# Shaping a nanobody against a four-helix bundle

The binder covers a stretch of helix and the adjoining loop on a four-helix bundle protein from the Parcubacteria group. All structures and outcomes here are a model's predictions, plausible but never measured.

Target: MRRYSLGVKIDSLFADIIELISMAQFSAKEERPQTLARAITKNDCLKSMLYVLFELKGIEEKHFLELAQKIEEIGRILYGWKNQAGKPFDFTQGKQNRPKSE

Starting nanobody: QVQLQESGGGLVQPGGSLRLSCAASGLTSGYYVYSWYRQAPGKERELVATTNNLSGDTQYADSVKGRFTISRDNAKNTVSLQMNSLKPEDTAVYYCNLKDYDYDTETDYWGQGTQVTVSS

Here is the predicted structure of the unmutated complex.
């Protein structure tokens, strides 16, 4: 059984992701997408480790499902932020599409 | 169905203050950017201020820095614009915008606008 060493790895990946998010917050604009890409990679690895932990019966199904949902939410948020970080805001002239409601 | 509702516009004297609010409904999990835009008569719509639902970073047009403050209440999905030291050139219709970033796509949602008039 290797579930305690998988648990340590999972904790380490969460800490890595938190650190990378903090670094992205303070990064130069040019570096932010790369930092976010690193966070996305860690989140994908975290997802894989969580599946292995579940297969080894190191985590109950309820807790697995809760964590898996959080990992998916984090992934969506990180990807969205990386997408936005490559598109700087235009304060000089903002021509904006104005979709009609309904 | 994301919907945005602005409030708080009105008539104010130069040097006065107003607080605009924008309530968002129909949101799901994701990365969102909230922006205030304004459009004065005969001018193109311009970006005034922006923030997001993750880091809370803010950015402002040079013309409003130090006078306007954007803030967000995550629990209520509300974004606000505190406008201080108002000038006649701030007169415009103010629009709330939400941009939903979902992986490789982005979708804009707009409110109907609220009039701000700064006049003696």

Numbering is sequential along each chain, without an antibody scheme. Substitutions are always in the binder, and each design is compared with the template, the best design so far.

## Design 1

Q: Binder S29 in CDR1 touches target E73, and Y101 in CDR3 lies against target G80, N83 and Q84. Do S29N and Y101N together improve binding?

A: No, predicted binding is far worse, and no reliable pose emerges. Losing the broad ring is a plausible cause, though either substitution could contribute.

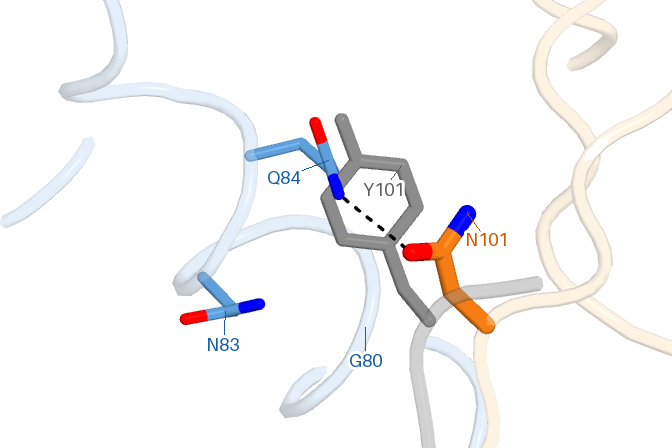
Y101N beside target G80, N83 and Q84, with the old side chain gray, the new one orange and target residues blue. These views use one predicted model apiece and draw its polar contacts as dashes; only those that persist from model to model count as bonds in the text.

## Design 2

Q: In CDR1, Y31 covers target G80, W81 and Q84, hydrogen-bonding to Q84, while V33 meets target Q84 and F89. How would affinity compare with Y31H and V33F?

A: Predicted affinity is far lower. The model cannot place the binder confidently, so contacts offer no explanation.

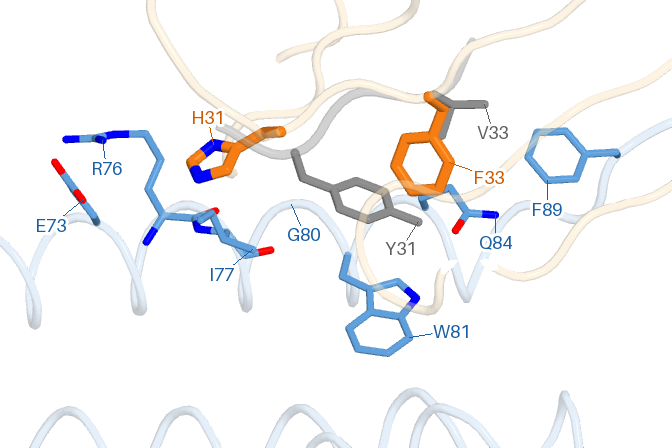
Y31H and V33F overlaid on the template's pose, near target W81, Q84 and F89.

## Design 3

Q: T50 in CDR2 rests on target F89. What does T50N do to affinity?

A: It leaves predicted affinity about unchanged. Asparagine only grazes F89, but new interactions elsewhere, including a salt bridge from binder D100 to target R76, may compensate.

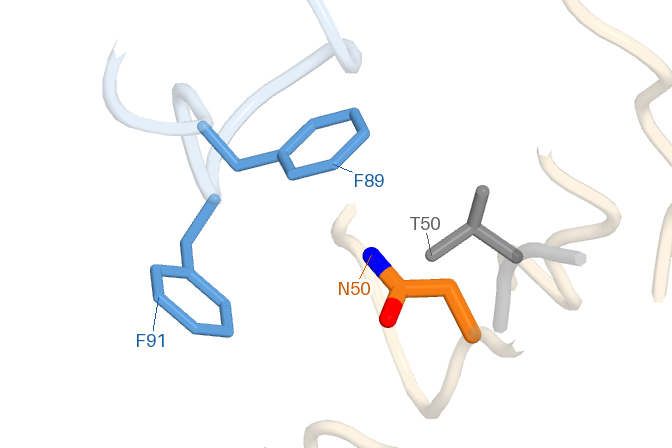
T50N beside target F89 and F91.

## Design 4

Q: Q59 in CDR2 leans on target F91, and D104 in CDR3 brushes target N83. Is Q59L with D104I an improvement or a regression?

A: Neither, as modelled. The pose shifts, but L59 still meets F91, while I104 only skims target N83 and K87. The added hydrophobicity apparently finds little to bury.

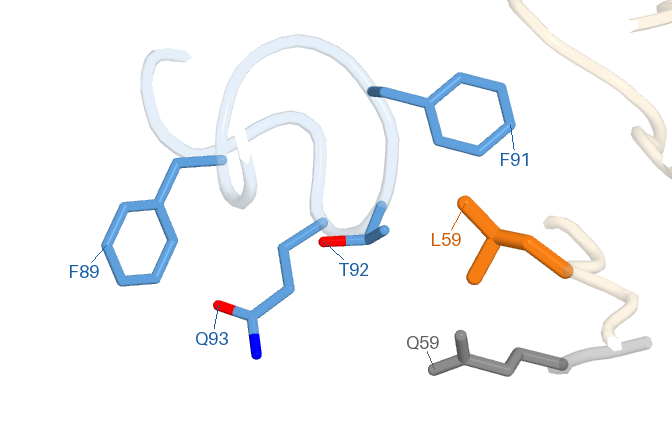
Q59L near target F89, F91 and T92.

## Design 5

Q: G30 in CDR1 grazes target I77, and L54 in CDR2 sits against target I77 and W81. Do G30R and L54P strengthen binding?

A: No, computed binding falls sharply, with no dependable pose. Removing a flexible glycine or introducing a rigid proline could distort these loops.

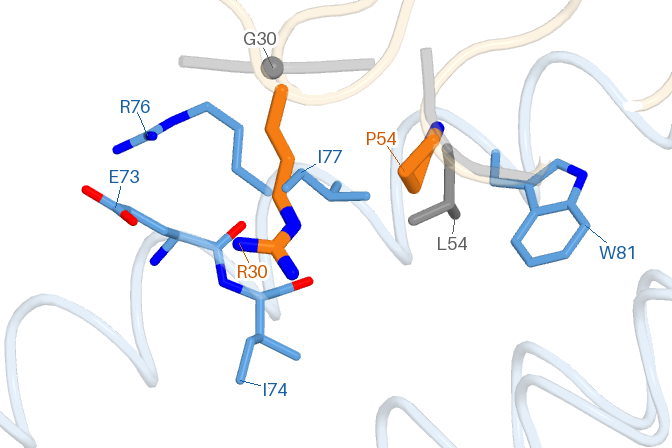
L54P and G30R overlaid on the template's pose, near target I77 and W81.

## Design 6

Q: Imagine changing only Q59, which contacts target F91. How would the affinity of Q59W compare?

A: Predicted affinity is lower. Tryptophan reaches F91, but the pose moves, parting binder V33 from target F89 and A61 from F91. The double ring is probably too bulky here.

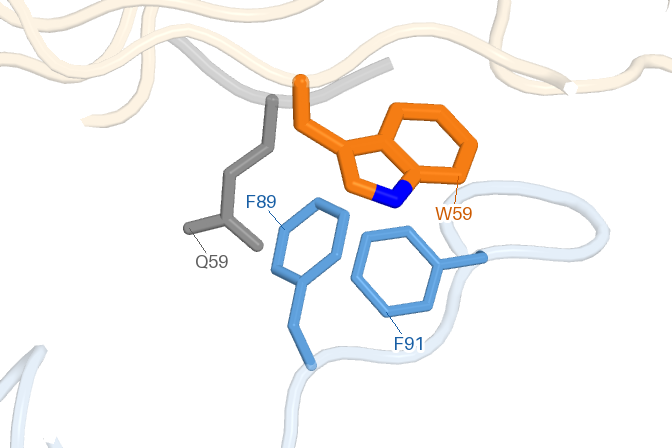
Q59W beside target F89 and F91.

## Design 7

Q: Y31 spans target G80, W81 and Q84. What does Y31H alone do to affinity?

A: It lowers predicted affinity. Histidine keeps W81 and Q84 but loses G80 and the hydrogen bond, and neighboring contacts rearrange. This smaller, more polar ring likely covers the helix less well.

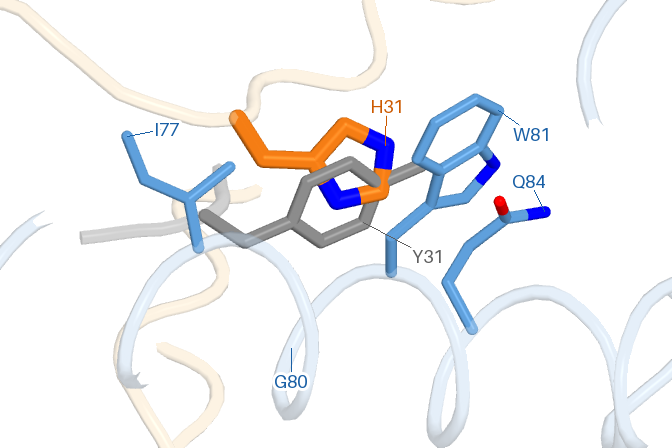
Y31H beside target G80, W81 and Q84.

## Design 8

Q: S29 touches target E73, while D100 in CDR3 has no consistent partner. Is S29G with D100E a gain or a loss?

A: The design is predicted to perform on par. G29 merely brushes target R76 and E100 remains unengaged, suggesting that serine's contact contributes little.

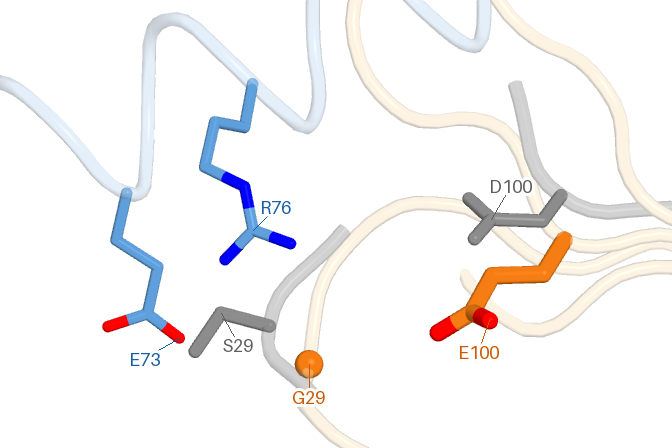
S29G and D100E with target E73 and R76.

## Design 9

Q: L54 contacts target I77 and W81, and Y101 covers target G80, N83 and Q84. Do L54Y and Y101P help binding?

A: No, modelled binding is much weaker, and the pose becomes uncertain. Proline removes the aromatic ring and constrains CDR3, although tyrosine might also crowd position 54.

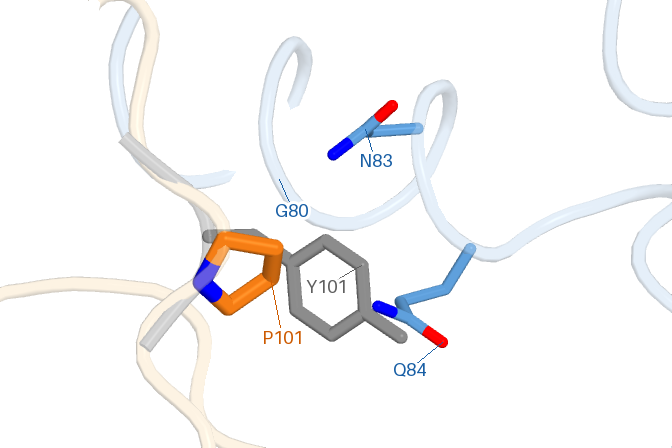
Y101P near target G80, N83 and Q84.

## Design 10

Q: S55 in CDR2 skims target Q25 and W81, and Y101 lies along target G80, N83 and Q84. How would affinity compare with S55W and Y101K?

A: It is predicted to be lower. W55 settles against target I21, Q25 and W81. K101 hydrogen-bonds to Q84, but binder Y31 stops doing so. The lysine also loses N83 and approaches target K87, where repulsion may outweigh any gains.

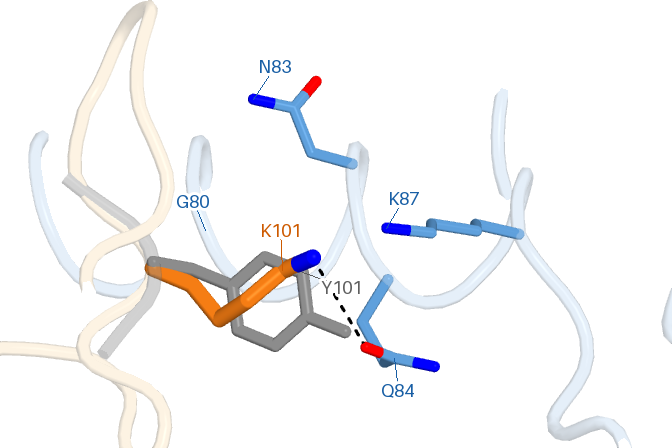
Y101K near target G80, N83, Q84 and K87.

## Design 11

Q: S29 meets target E73, and T105 in CDR3 grazes target N83. What do S29T and T105S do to affinity?

A: They raise predicted affinity, and this design becomes the template. T29 adds target I77, plausibly through its extra methyl group, while S105 replaces binder Y103 in a backbone hydrogen bond to N83. Either substitution could be responsible.

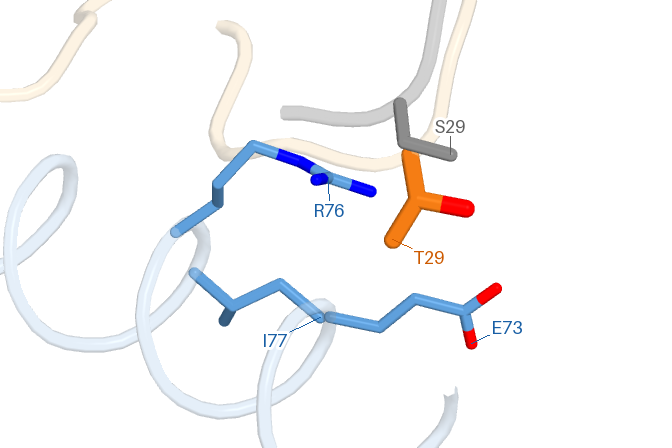
S29T beside target E73, R76 and I77.

## Design 12

Q: T29 now rests on target E73 and I77. Is T29D an improvement or a regression?

A: A predicted regression. Aspartate loses I77 and puts a negative charge beside E73, probably exchanging useful packing for repulsion.

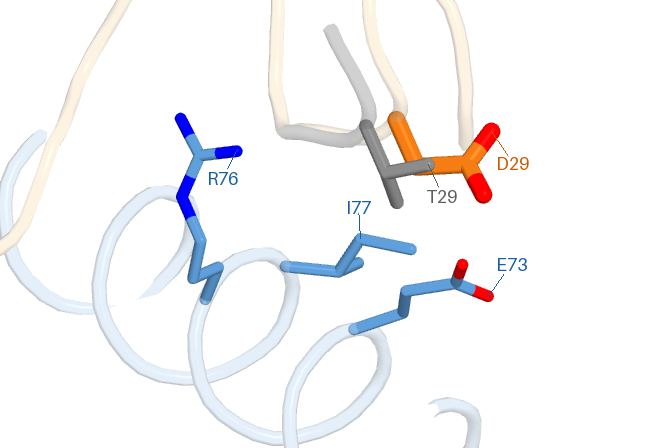
T29D beside target E73, R76 and I77.

## Design 13

Q: L54 lies against target I77 and W81. Does L54H make binding tighter?

A: No, computed binding stays about the same. Histidine retains both contacts, so a modest ring seems able to stand in for leucine. The template keeps L54.

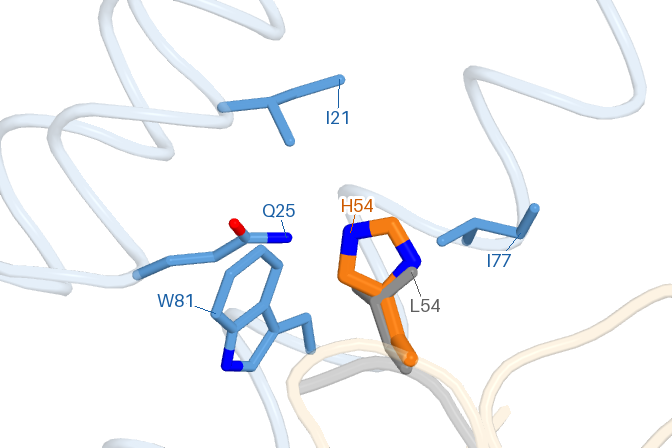
L54H beside target I77 and W81.

## Design 14

Q: T29 touches target E73 and I77, and Y31 covers target G80, W81 and Q84, with a hydrogen bond to Q84. How would affinity compare with T29V and Y31M?

A: Predicted affinity is comparable, and the template stands. Both replacements preserve the packing, though the hydrogen bond disappears. Shape and nonpolar coverage may matter more here than the hydroxyls.

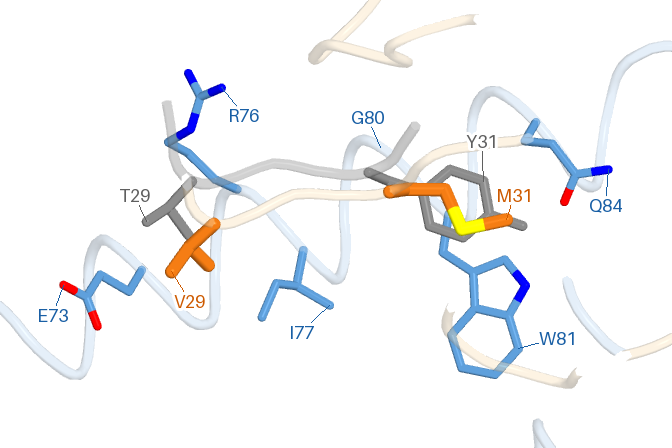
Y31M and T29V near target E73, I77, G80, W81 and Q84.

## Design 15

Q: S35 in CDR1 has no lasting target contact, and S55 brushes target Q25 and W81. What do S35I and S55T do to affinity?

A: They raise modelled affinity, and both enter the template. I35 reaches target F89, and T55 sits more fully on Q25 and W81. Binder K99 also gains F89, and T50 gains target F91. The branched side chains likely fill gaps, though their separate contributions are unknown.

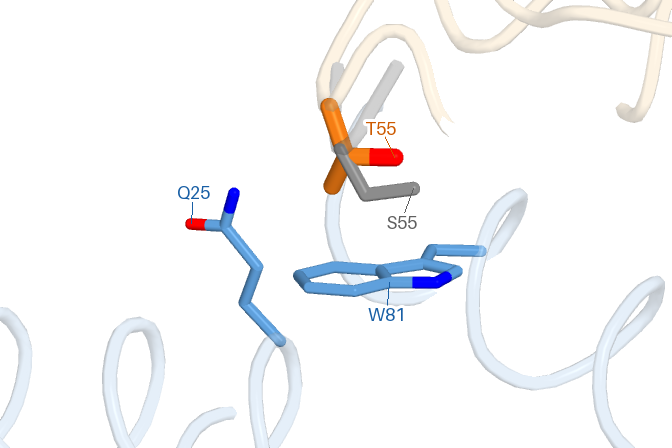
S55T beside target Q25 and W81.

## Design 16

Q: Y31 rests on target G80, W81 and Q84, while D108 in CDR3 has no steady partner. Is Y31D with D108T a step forward or back?

A: A large step back in predicted binding, with no trustworthy pose. A short, charged side chain probably suits the W81 surface poorly, but D108T may contribute too.

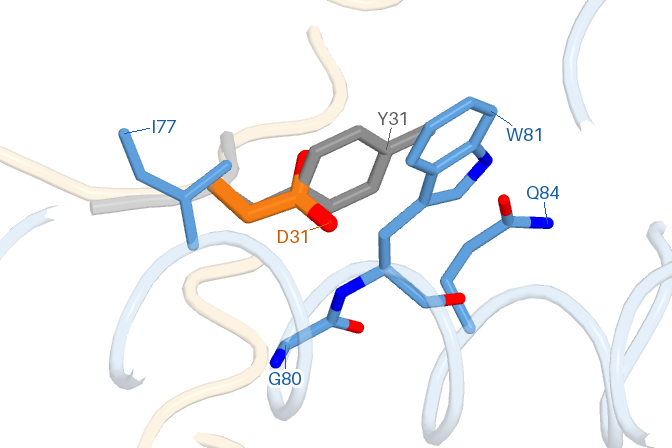
Y31D overlaid on the template's pose, near target G80, W81 and Q84.

## Design 17

Q: Y101 lies over target G80, N83 and Q84. Does Y101G alone improve binding?

A: No, predicted binding weakens. Glycine makes a backbone hydrogen bond to N83 but loses the packing. Binder Y31 also loses its bond to Q84, and Y103 leaves target R76 and Y79, suggesting that the ring steadies its neighbors.

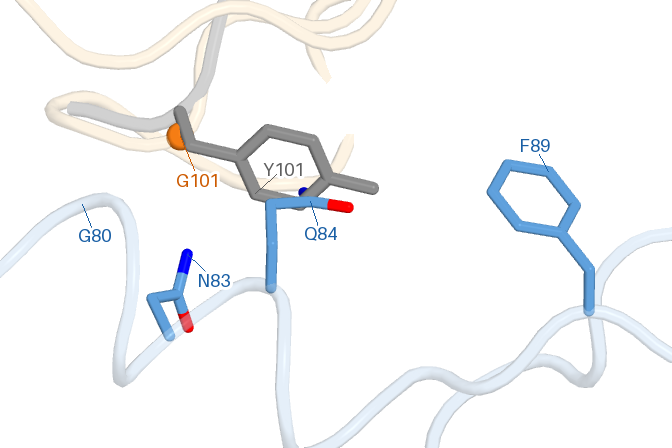
Y101G near target G80, N83 and Q84.

## Design 18

Q: Y103 in CDR3 leans on target R76 and Y79. How would the affinity of Y103R compare?

A: Predicted affinity is higher, making this the new template. Arginine packs only on Y79. Its charge could favor that aromatic ring or nearby target E72, but no salt bridge appears, and the contacts alone do not explain the gain.

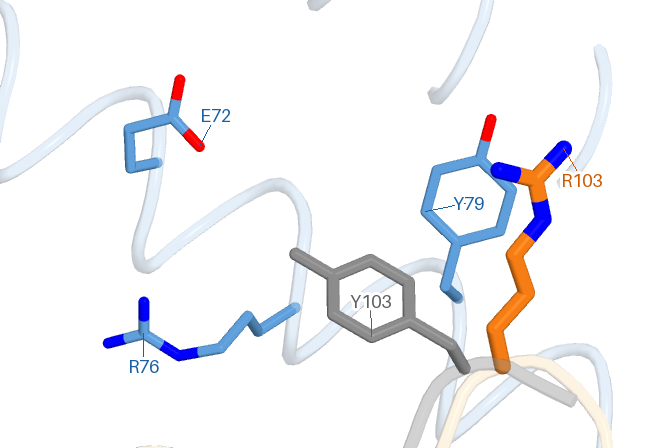
Y103R near target E72, R76 and Y79.

## Design 19

Q: T29 contacts target E73 and I77, and Q59 contacts target F91. What do T29R and Q59W do to affinity?

A: They lower predicted affinity. R29 gains a salt bridge to E73 and a backbone hydrogen bond to target R76, but loses I77. The pose shifts, W59 moves to target T92, and binder V33, T50 and A61 lose contacts with target F89 or F91. Q59W was unfavorable alone, so the arginine is not necessarily at fault.

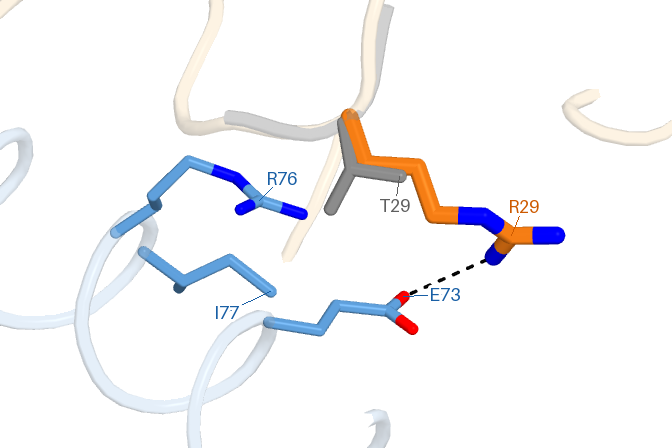
T29R beside target E73, R76 and I77.

## What this target wants

Design 18 is the best overall, carrying S29T, S35I, S55T, Y103R and T105S. It is predicted to bind far better than the starting nanobody, with a confidently modelled interface.

Final sequence: QVQLQESGGGLVQPGGSLRLSCAASGLTTGYYVYIWYRQAPGKERELVATTNNLTGDTQYADSVKGRFTISRDNAKNTVSLQMNSLKPEDTAVYYCNLKDYDRDSETDYWGQGTQVTVSS

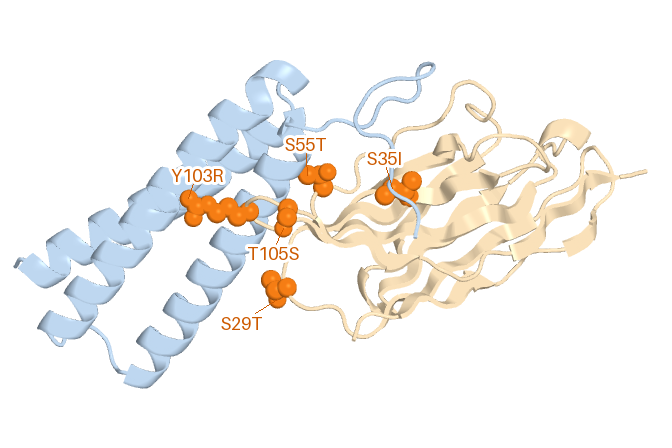
The final complex, with the target pale blue, the binder pale orange and side chains that differ from the start as orange spheres.

Along the target helix, the predictions favor broad coverage of G80, W81, N83 and Q84 by binder positions 31 and 101. Tyrosine suits both, and methionine appears tolerable at 31. They also favor a small branched residue at 29 against target E73 and I77, leucine or histidine at 54 against I77 and W81, and threonine at 55 against Q25 and W81. In CDR3, arginine at 103 meets target Y79, the backbones of 102 and 105 hydrogen-bond to N83, and E106 pairs with K87.

In the target loop, F89 and F91 are held by binder V33, I35, L47, T50, Q59, A61 and K99, where the predictions favor snug packing from small or medium side chains. They disfavor tryptophan at 59, negative charge at 29, histidine at 31 and removing the ring at 101. Aspartate at 31, lysine at 101 and proline at 54 or 101 also look risky, though each appears only alongside another substitution.